# Antibody replacements against a DUF5753 domain-containing protein

The target is a DUF5753 domain-containing protein from Streptosporangiaceae.

Target sequence: MSERKPSTHVTAAIREGVTRLDIAFYTPYLQVMVLGVDSTRPTLDFYSPEGQVSISTTGAGPVTAEDVTLAREIADAAARYLAECERLHTEQPTHPDQADESAA

Starting Fv, numbered sequentially along each chain: VH: QVQLVQSGAEVKKPGSSVKVSCEASGVTSNNYFVSWVRQAPGQGLEWMGGILLSRGATNYAQKFQGRVTITADGLTSTVYMELSRLRSEDTAVYFCARDQDNDLGFLFTMGIWGQGTMVTVSA VL: DIQMTQSPSSLSASVGDRVTITCRASQSIRIWLNWYQQKPGKAPSLLIFSAEYLQSGVPSRFSGSGSGTDFTLTISSLQPEDFATYYCQQNKQFPLTFGQGTKVEIK

This is the structural model for those sequences.
């Protein structure tokens, strides 16, 4: 089974001083970390060779109610993502490599 | 070409604090994580904590929570580790270590190490 | 915290021997495992990162394998300069943790 190459896609649309970013990580090699534990502000961080993303409601200062709300929303969404990935993986063939023996 | 040079050996009394410096020589970027790892005589390696240079974000091992403070000075390319309320069990060599450049770019892979700083805690 | 357990704690071997050191994580760390070599009086040096990738400048007799919870460092033909202590370390999550070390000694 040949692995897909990791990739990161970034699209920036810049119009009249407005920037829109669209970022897609297509890689299983994304390190998922929480930095700043026991400080005034933690962040949820995603690292890959191509880049990193930090998530928090603000870049400095004490944790707010908005941080807790965002963190809960992220956790809930991640749980749903996990459940769907597990469901789909279970429904796939147990031997996905069905390549012809003559294809060497 | 990046080298980490640490401050010299220290002898401290119980109850005091020590602040060890780790200066990067050569031009470095700000997207690396610097860890502090200690090794008591005849013992293994123990991660204490570290700092992400780009944002100053820190993480500490729970064992050192409340006693260790890691800071960075971007102007001098120096990271500091301060350990307070020293005990004889804190006698160890203290290493700073930084992520390696040029590999797959994954963080928290200690590819560049300082020479170590011996801290001796005795009455 | 993810605990890393190395086996054996020490071993004796002769130049030319094939040496195998194992490292087991208390929970899955996928591929997020590094191996270090430390000679007496020196700082550790990185050998292997992400379970199987050889750090630049490391001799090809060193190899790493494994994923999930069970990992192996292999030295295919032990050389005099390989007598040292070896550590595994996980970088899947904080706190970063090391195995207790494996000392490789001359038989």
């Amino acid at each position: 089974m040949s692995e897909r190459k990791p990739s990161t896609h970034v699209t920036a649309a810049i119009r009249e001083g407005v920037t829109r970013l669209d970022i897609a990580f297509y890689t299983p090699y994304l390190q998922v970390m929480v930095l700043g534990v026991d400080s005034t502000r933690p962040t949820l961080d995603f690292y890959s060779p191509e880049g990193q993303v930090s998530i928090s409601t603000t870049g400095a200062g004490p944790v707010t109610a908005e941080d807790v709300t965002l963190a809960r929303e992220i956790a809930d969404a991640a749980a749903r993502y996990l459940a769907e990935c597990e469901r789909l993986h279970t429904e796939q063939p147990t031997h996905p490599d069905q390549a012809d023996e003559s294809a060497a | 070409q990046v080298q980490l040079v640490q401050s010299g050996a220290e002898v401290k009394k119980p109850g005091s604090s020590v602040k060890v410096s780790c200066e990067a020589s050569g031009v470095t970027s700000n997207n690396y994580f610097v860890s502090w790892v200690r090794q008591a005589p005849g013992q293994g390696l123990e991660w204490m904590g570290g700092i992400l240079l780009s944002r100053g974000a820190t993480n500490y091992a729970q064992k050192f929570q409340g006693r260790v403070t890691i800071t960075a000075d971007g102007l001098t390319s120096t990271v500091y580790m301060e350990l307070s309320r020293l005990r004889s069990e804190d006698t160890a060599v203290y290493f700073c270590a930084r992520d390696q450049d040029n590999d797959l770019g994954f963080l928290f892979t200690m590819g560049i190490w300082g020479q170590g700083t011996m801290v001796t805690v005795s009455a | 915290d993810i605990q890393m357990t190395q086996s054996p704690s020490s071993l004796s071997a002769s130049v030319g021997d094939r040496v195998t050191i194992t490292c087991r994580a208390s929970q899955s760390i996928r591929i997020w495992l590094n191996w270090y070599q430390q000679k007496p009086g020196k700082a550790p040096s990185l050998l292997i990162f992400s379970a199987e990738y050889l750090q630049s400048g490391v001799p090809s007799r060193f190899s790493g394998s494994g994923s999930g919870t069970d990992f192996t460092l292999t030295i295919s033909s032990l050389q005099p300069e390989d007598f040292a202590t070896y550590y595994c370390q996980q970088n899947k999550q904080f706190p970063l943790t090391f195995g207790q070390g494996t000392k490789v000694e001359i038989k």

All structures and binding effects described here are computed predictions, and none was measured experimentally.

## CDR-H3 and the neighboring light-chain loops

The first candidate combines heavy G105->A and F106->Y, and is expected to help binding. Heavy F106 rests against target Y29, Q31 and P49. The tyrosine keeps these contacts, extends to Y47 and S48, and hydrogen bonds to the backbone of Y29. Heavy A105 only grazes the target. The added hydroxyl is a plausible source of the gain, though the replacements are not separated. Both are carried forward.

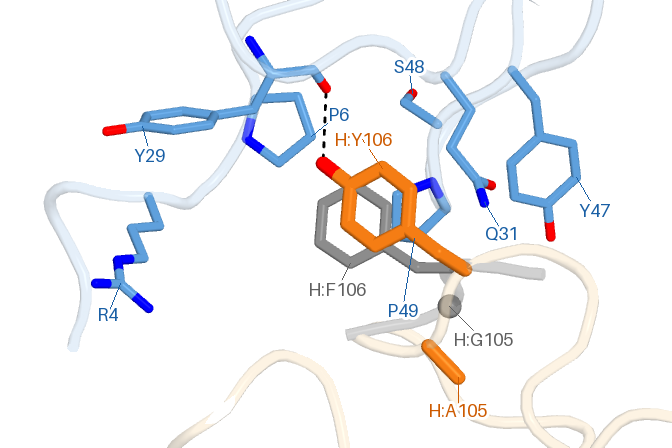
Heavy F106->Y and G105->A near target Y29, Q31, Y47, S48 and P49, with old side chains gray, new ones orange and target residues blue. The close-ups each come from a single predicted structure, whose polar contacts are dashed; the text goes by what most predictions agree on, which may be fewer bonds.

Heavy Y106->F with light I31->P and A51->K is expected to hurt. The phenylalanine loses the backbone hydrogen bond and packs only against target Y29 and P49. Light P31 gives up the isoleucine's contacts with target R4 and Y29, and light K51 finds no stable partner. Either the heavy or the light changes could be responsible.

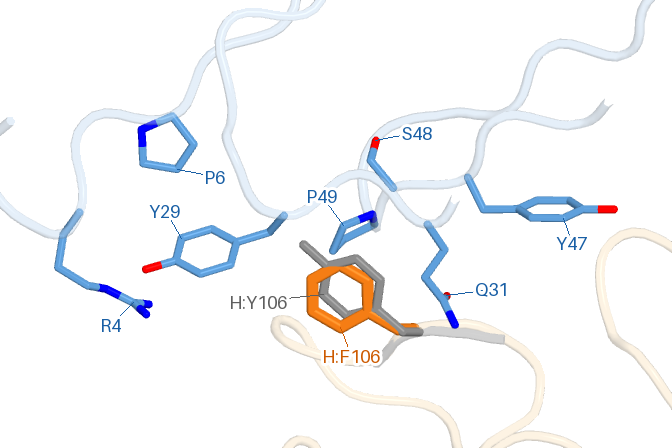
Heavy Y106->F beside target Y29, Q31, Y47, S48 and P49.

Little change is expected from light I31->L, K92->S and F94->L, which are not adopted. Light L31 covers target R4 and Y29 as isoleucine does, and light position 92 stays at the fringe of target M33. Light L94 loses the phenylalanine's packing on target M33 and L35, which seems dispensable in this combination.

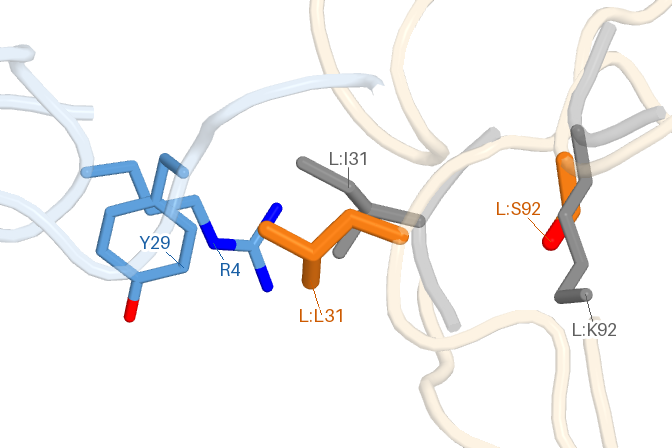
Light I31->L and K92->S, with target R4 and Y29.

On its own, heavy Y106->G is expected to hurt. Removing the side chain eliminates both the hydrogen bond to target Y29 and the packing across the surrounding patch. Some more distant heavy-chain contacts also disappear. This isolated replacement shows that the tyrosine contributes to predicted binding.

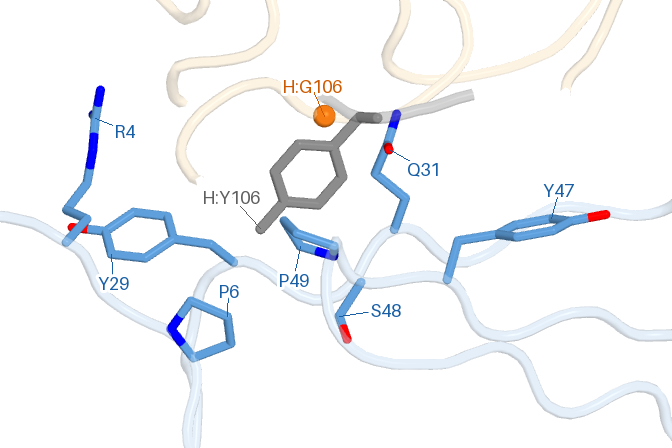
Heavy Y106->G beside target Y29, Q31, Y47, S48 and P49.

Heavy F108->L together with light N91->T is expected to make little difference, and neither is kept. The leucine retains target M33 but loses L35, while the threonine lacks the backbone hydrogen bond from light N91 to target Q31. A smaller hydrophobic side chain appears sufficient beside M33.

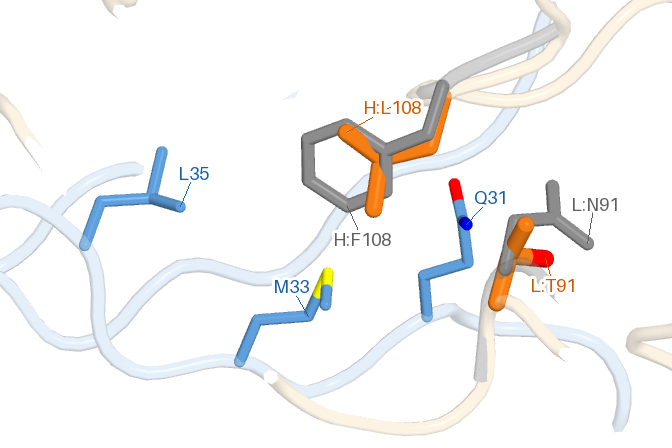
Heavy F108->L and light N91->T, with target Q31, M33 and L35.

## CDR-H2, CDR-H3 and the light-chain edge

The candidate carrying heavy L52->Y, heavy T58->I and light E52->D is expected to help, and becomes the best design so far. Heavy Y52 preserves the leucine's packing on target L35 and adds a hydrogen bond to target Q52. At heavy position 58, backbone pairing shifts from target G36 and D38 to V37 and D38. The threonine's side-chain hydrogen bond gives way to packing on D38, and the backbones of heavy G56 and I58 now bond to target S39. Light D52 keeps the salt bridge to target R4 and also touches S2. Any of these changes may contribute.

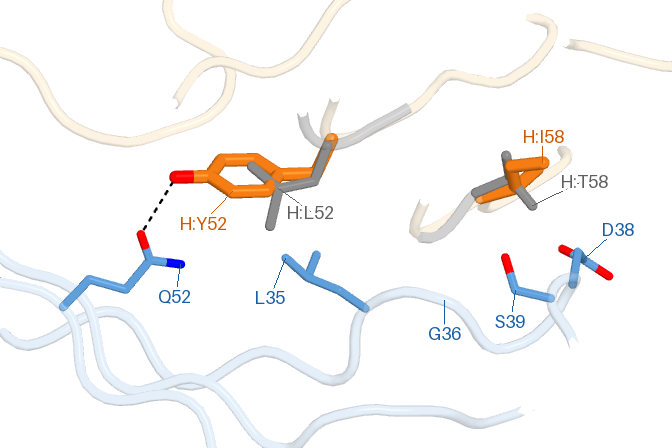
Heavy T58->I and L52->Y, with target L35, G36, D38, S39 and Q52.

With light R30->I and Y53->N, predicted binding stays about level, so the best design so far stands. Light I30 trades the arginine's hydrogen bond to the target P28 backbone for packing on Y29. Light N53 loses the tyrosine's contact with target S2. These edge contacts may be weak, or the new packing may offset their loss.

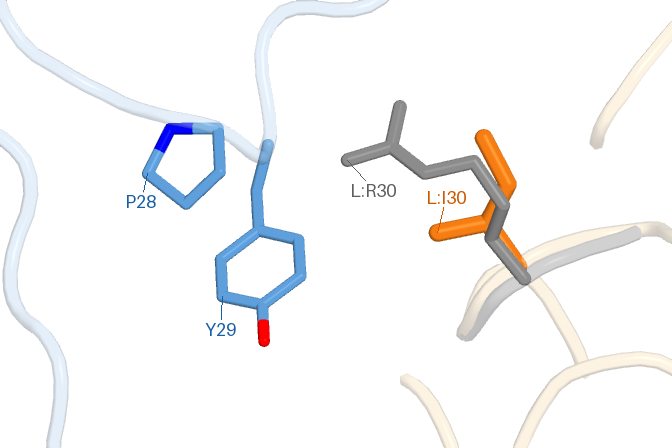
Light R30->I beside target P28 and Y29.

Pairing heavy I58->A with Y106->F is expected to hurt. Heavy A58 keeps the backbone hydrogen bonds but no longer packs on target D38. Heavy F106 covers the same residues as the tyrosine, without bonding to the target Y29 backbone. The result suggests that the hydroxyl, the isoleucine's bulk, or both are useful.

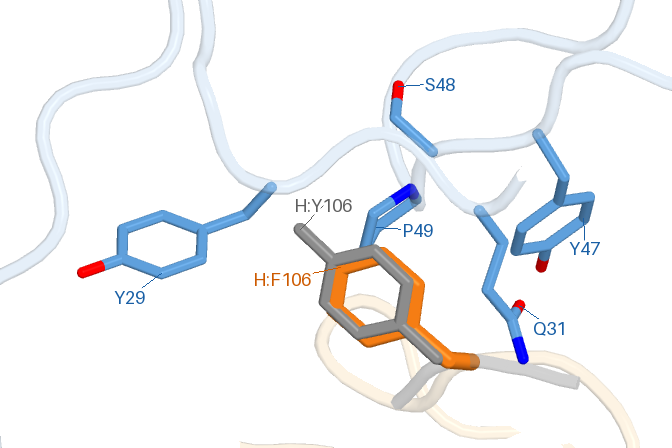
Heavy Y106->F against target Y29, Q31, Y47, S48 and P49.

Heavy Y106->N, light R30->Y and light Y53->R are likewise expected to hurt. Asparagine can form hydrogen bonds, but it only brushes the patch that the tyrosine covers, probably because it is too short. Light Y30 retains the bond to target P28. Light R53 contacts target Y29 instead of S2, and the light chain loses its interactions with target R4, including the salt bridge. The blame cannot be assigned to one site.

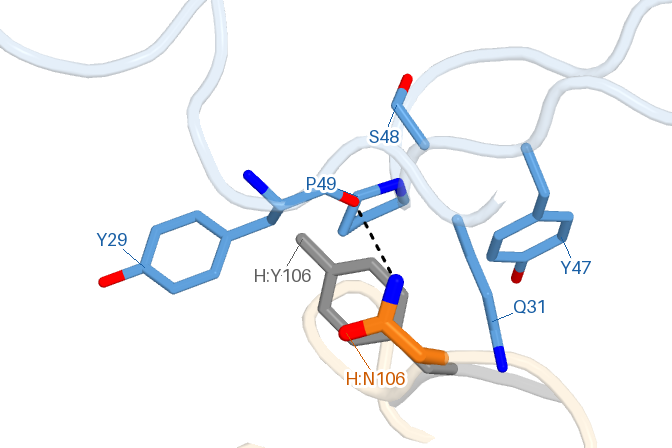
Heavy Y106->N near target Y29, Q31, Y47, S48 and P49.

The combination of heavy A57->V and L107->I is expected to hurt. Both positions keep their partners: 57 packs on target L35, while 107 packs on Y47 and bonds through its backbone to Q31. Nearby, however, heavy Y52 loses target L35, and heavy G56 and I58 lose their backbone bonds to target S39 and V37, respectively. The branched valine may crowd CDR-H2, although it is not tried alone.

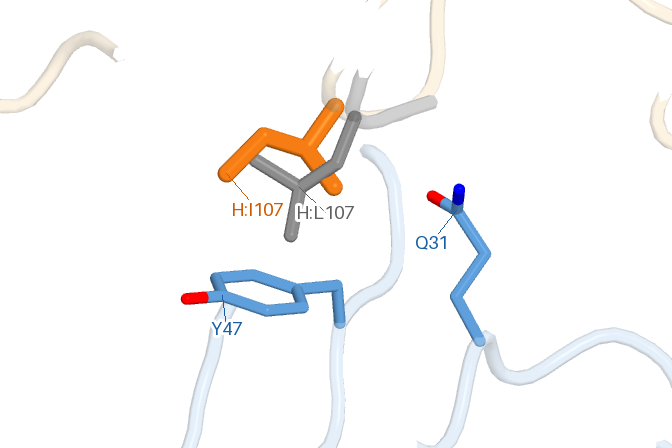
Heavy L107->I beside target Q31 and Y47.

## Around target Y29, M33, L35 and P49

Heavy Y106->V with light W32->M and F94->H is expected to hurt binding substantially. The valine reaches only target Q31 and Y47 and lacks the tyrosine's hydrogen bond. Light M32 keeps target Q31 but loses Y29, and light H94 keeps M33 but loses L35. Withdrawing aromatic packing from Y29 on both chains at once may explain the size of the effect.

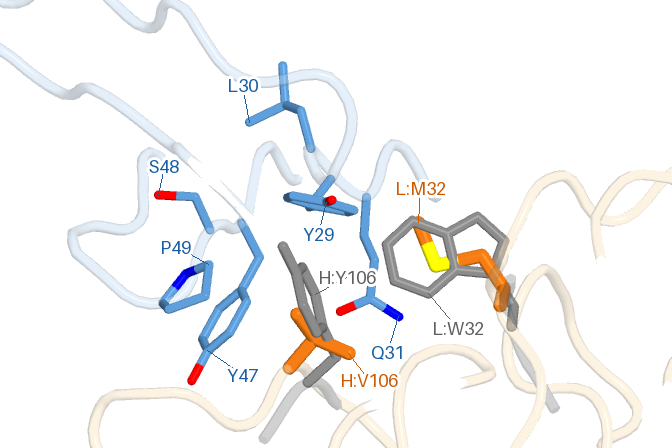
Heavy Y106->V and light W32->M, with target Y29, L30, Q31, Y47, S48 and P49.

No appreciable effect is expected from heavy L104->Y plus light K92->L, and they are set aside. Before and after, these positions merely skim target P49 and M33, respectively, so the new side chains have little to engage.

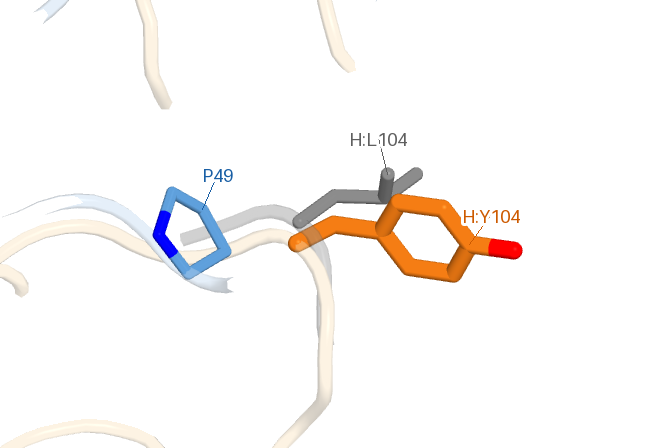
Heavy L104->Y near target P49.

Adding hydroxyls through heavy F108->Y and light F94->Y is expected to hurt. Heavy Y108 still packs on target M33, but light Y94 loses its hold on M33 and L35. Lost packing alone is an incomplete explanation, since leucine at light position 94 is tolerated. Placing polar groups beside this hydrophobic patch may carry an additional cost.

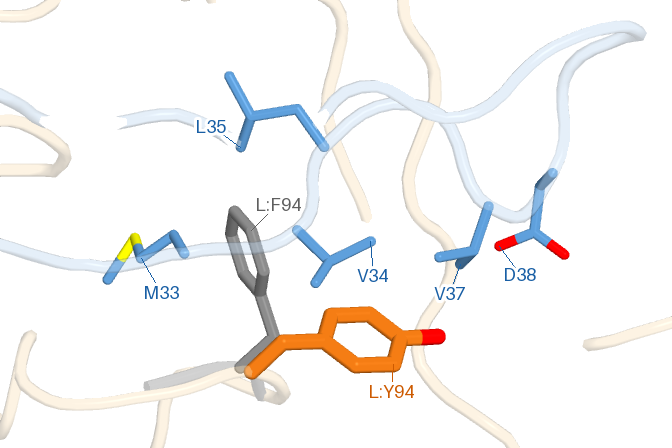
Light F94->Y near target M33, V34, L35, V37 and D38.

The candidate with heavy Y52->V and light R30->L is expected to hurt. The short valine cannot bond to target Q52 and makes only slight contact with L35. Light L30 loses the bond to target P28, and heavy Y106 also loses its contacts with target Y29 and Q31. Because an earlier candidate tolerates isoleucine at light position 30, the valine is the likelier cause, though this remains an inference.

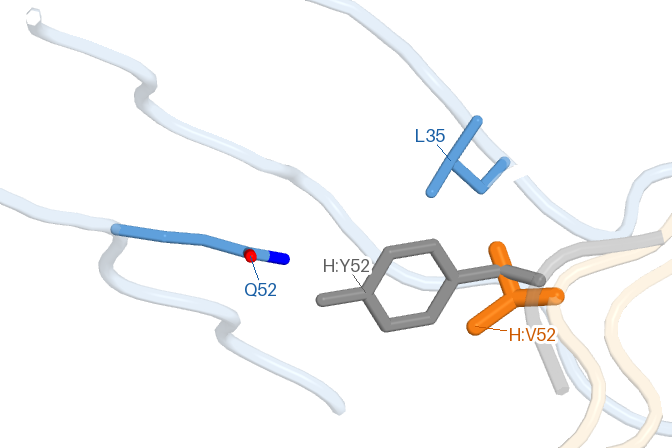
Heavy Y52->V beside target L35 and Q52.

Taken alone, heavy L104->Y is expected to be neutral and is not retained. The leucine grazes target P49, and the larger ring adds only a glancing approach to K5, consistent with a peripheral position.

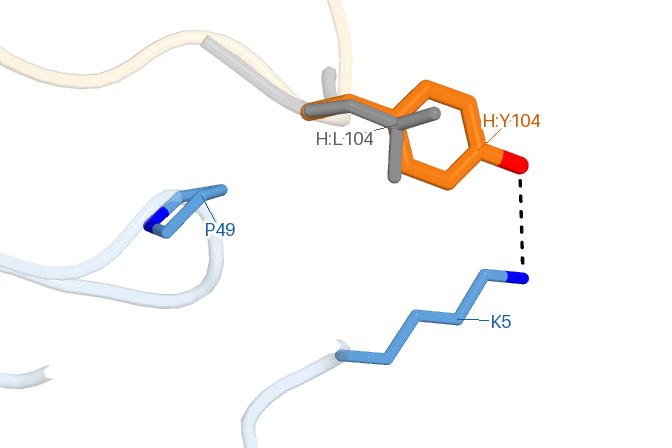
Heavy L104->Y near target K5 and P49.

## CDR-H1 and the loops around target Q31

Heavy F33->I is expected to help and is carried forward. Neither side chain makes a lasting contact with the target, so direct contacts do not explain the gain. Elsewhere, heavy R55 gains a hydrogen bond to target S54, heavy I58 packs on S39, and heavy F108 packs on L35. The smaller residue may let the adjacent loops settle more closely.

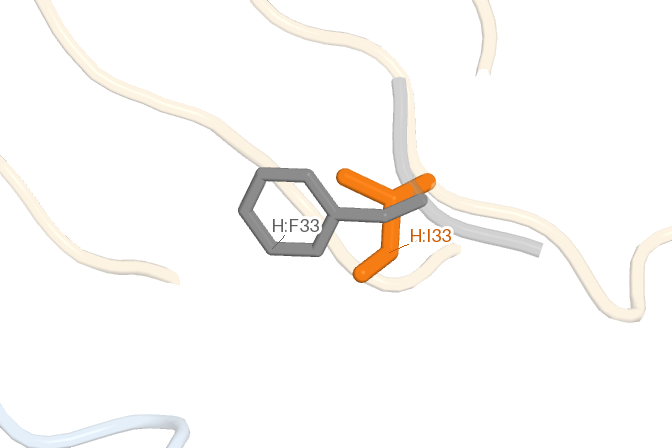
Heavy F33->I, with no target residue close enough to be drawn.

Light W32->F is expected to leave binding essentially unchanged, and the tryptophan stays. The smaller ring loses target L30 but still packs on Y29 and Q31, while light R30 gains a bond to the L30 backbone. Either aromatic residue seems adequate here.

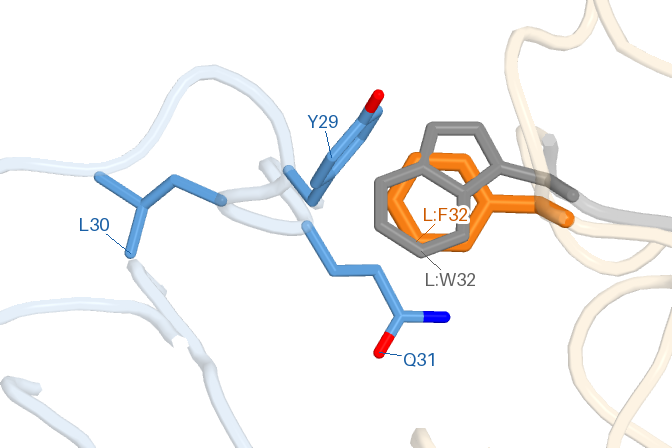
Light W32->F against target Y29, L30 and Q31.

Together, heavy R55->K and L107->F are expected to hurt. The lysine preserves the salt bridge to target D45 and the hydrogen bond to S54. The phenylalanine keeps the leucine's contacts with target Q31 and Y47 and extends to M33 and L35, while heavy I58 loses its packing on target S39. The contacts do not readily explain the decline, and broader packing evidently does not guarantee a better prediction.

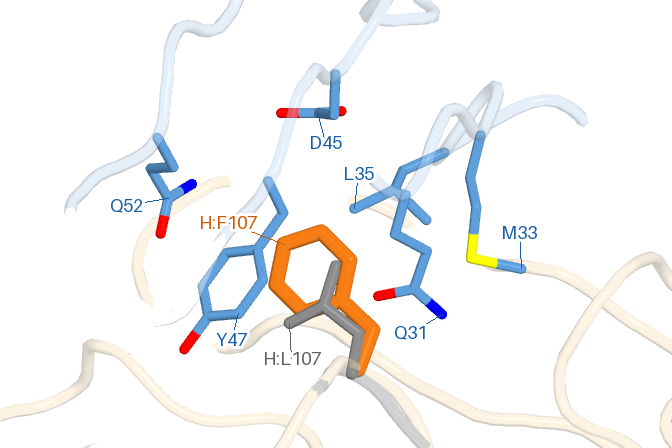
Heavy L107->F, with target Q31, M33, L35, D45, Y47 and Q52.

## What the target favors

The best design overall carries heavy F33->I, L52->Y, T58->I, G105->A and F106->Y, together with light E52->D. It is predicted to bind far better than the starting Fv, with moderate confidence in the modelled interface.

Final sequence: VH: QVQLVQSGAEVKKPGSSVKVSCEASGVTSNNYIVSWVRQAPGQGLEWMGGIYLSRGAINYAQKFQGRVTITADGLTSTVYMELSRLRSEDTAVYFCARDQDNDLAYLFTMGIWGQGTMVTVSA VL: DIQMTQSPSSLSASVGDRVTITCRASQSIRIWLNWYQQKPGKAPSLLIFSADYLQSGVPSRFSGSGSGTDFTLTISSLQPEDFATYYCQQNKQFPLTFGQGTKVEIK

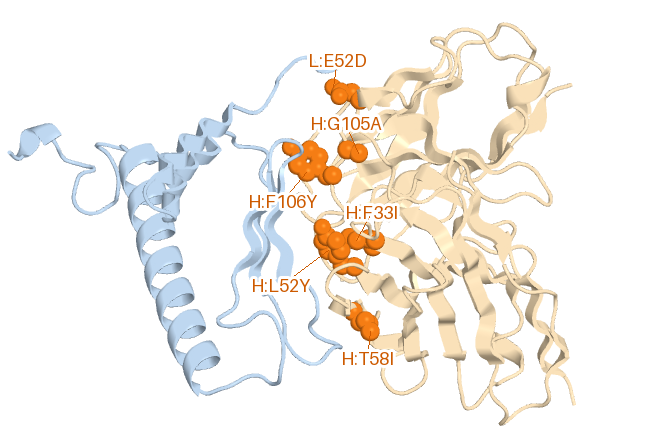
The final complex, with the target pale blue, the binder pale orange and side chains that differ from the start shown as orange spheres.

The predictions most consistently favor tyrosine at heavy position 106, where the ring spans target Y29, Q31, Y47, S48 and P49 and the hydroxyl can reach the Y29 backbone. Every candidate that replaces it fares worse, although only glycine is tried alone. An aromatic residue at light position 32 complements it on Y29 and Q31.

Along target L35 to S39, the favored CDR-H2 has tyrosine at heavy 52 to reach both L35 and Q52, a small alanine at 57, and isoleucine at 58 to add packing to the backbone pairing. These preferences come from combined replacements. Heavy R55 supplies a positive charge opposite target D45, heavy L107 sits against Q31 and Y47, and isoleucine is preferred over phenylalanine at heavy 33, apparently through an indirect effect.

Beside target M33 and L35, the predictions accept phenylalanine or leucine at heavy 108 and light 94, and disfavor tyrosine at both together. They also argue against shrinking the side chains at heavy 52 or 106 and against combinations that disturb the CDR-H2 backbone bonds. The replacements tried at the peripheral heavy 104 and light 92 offer little predicted benefit.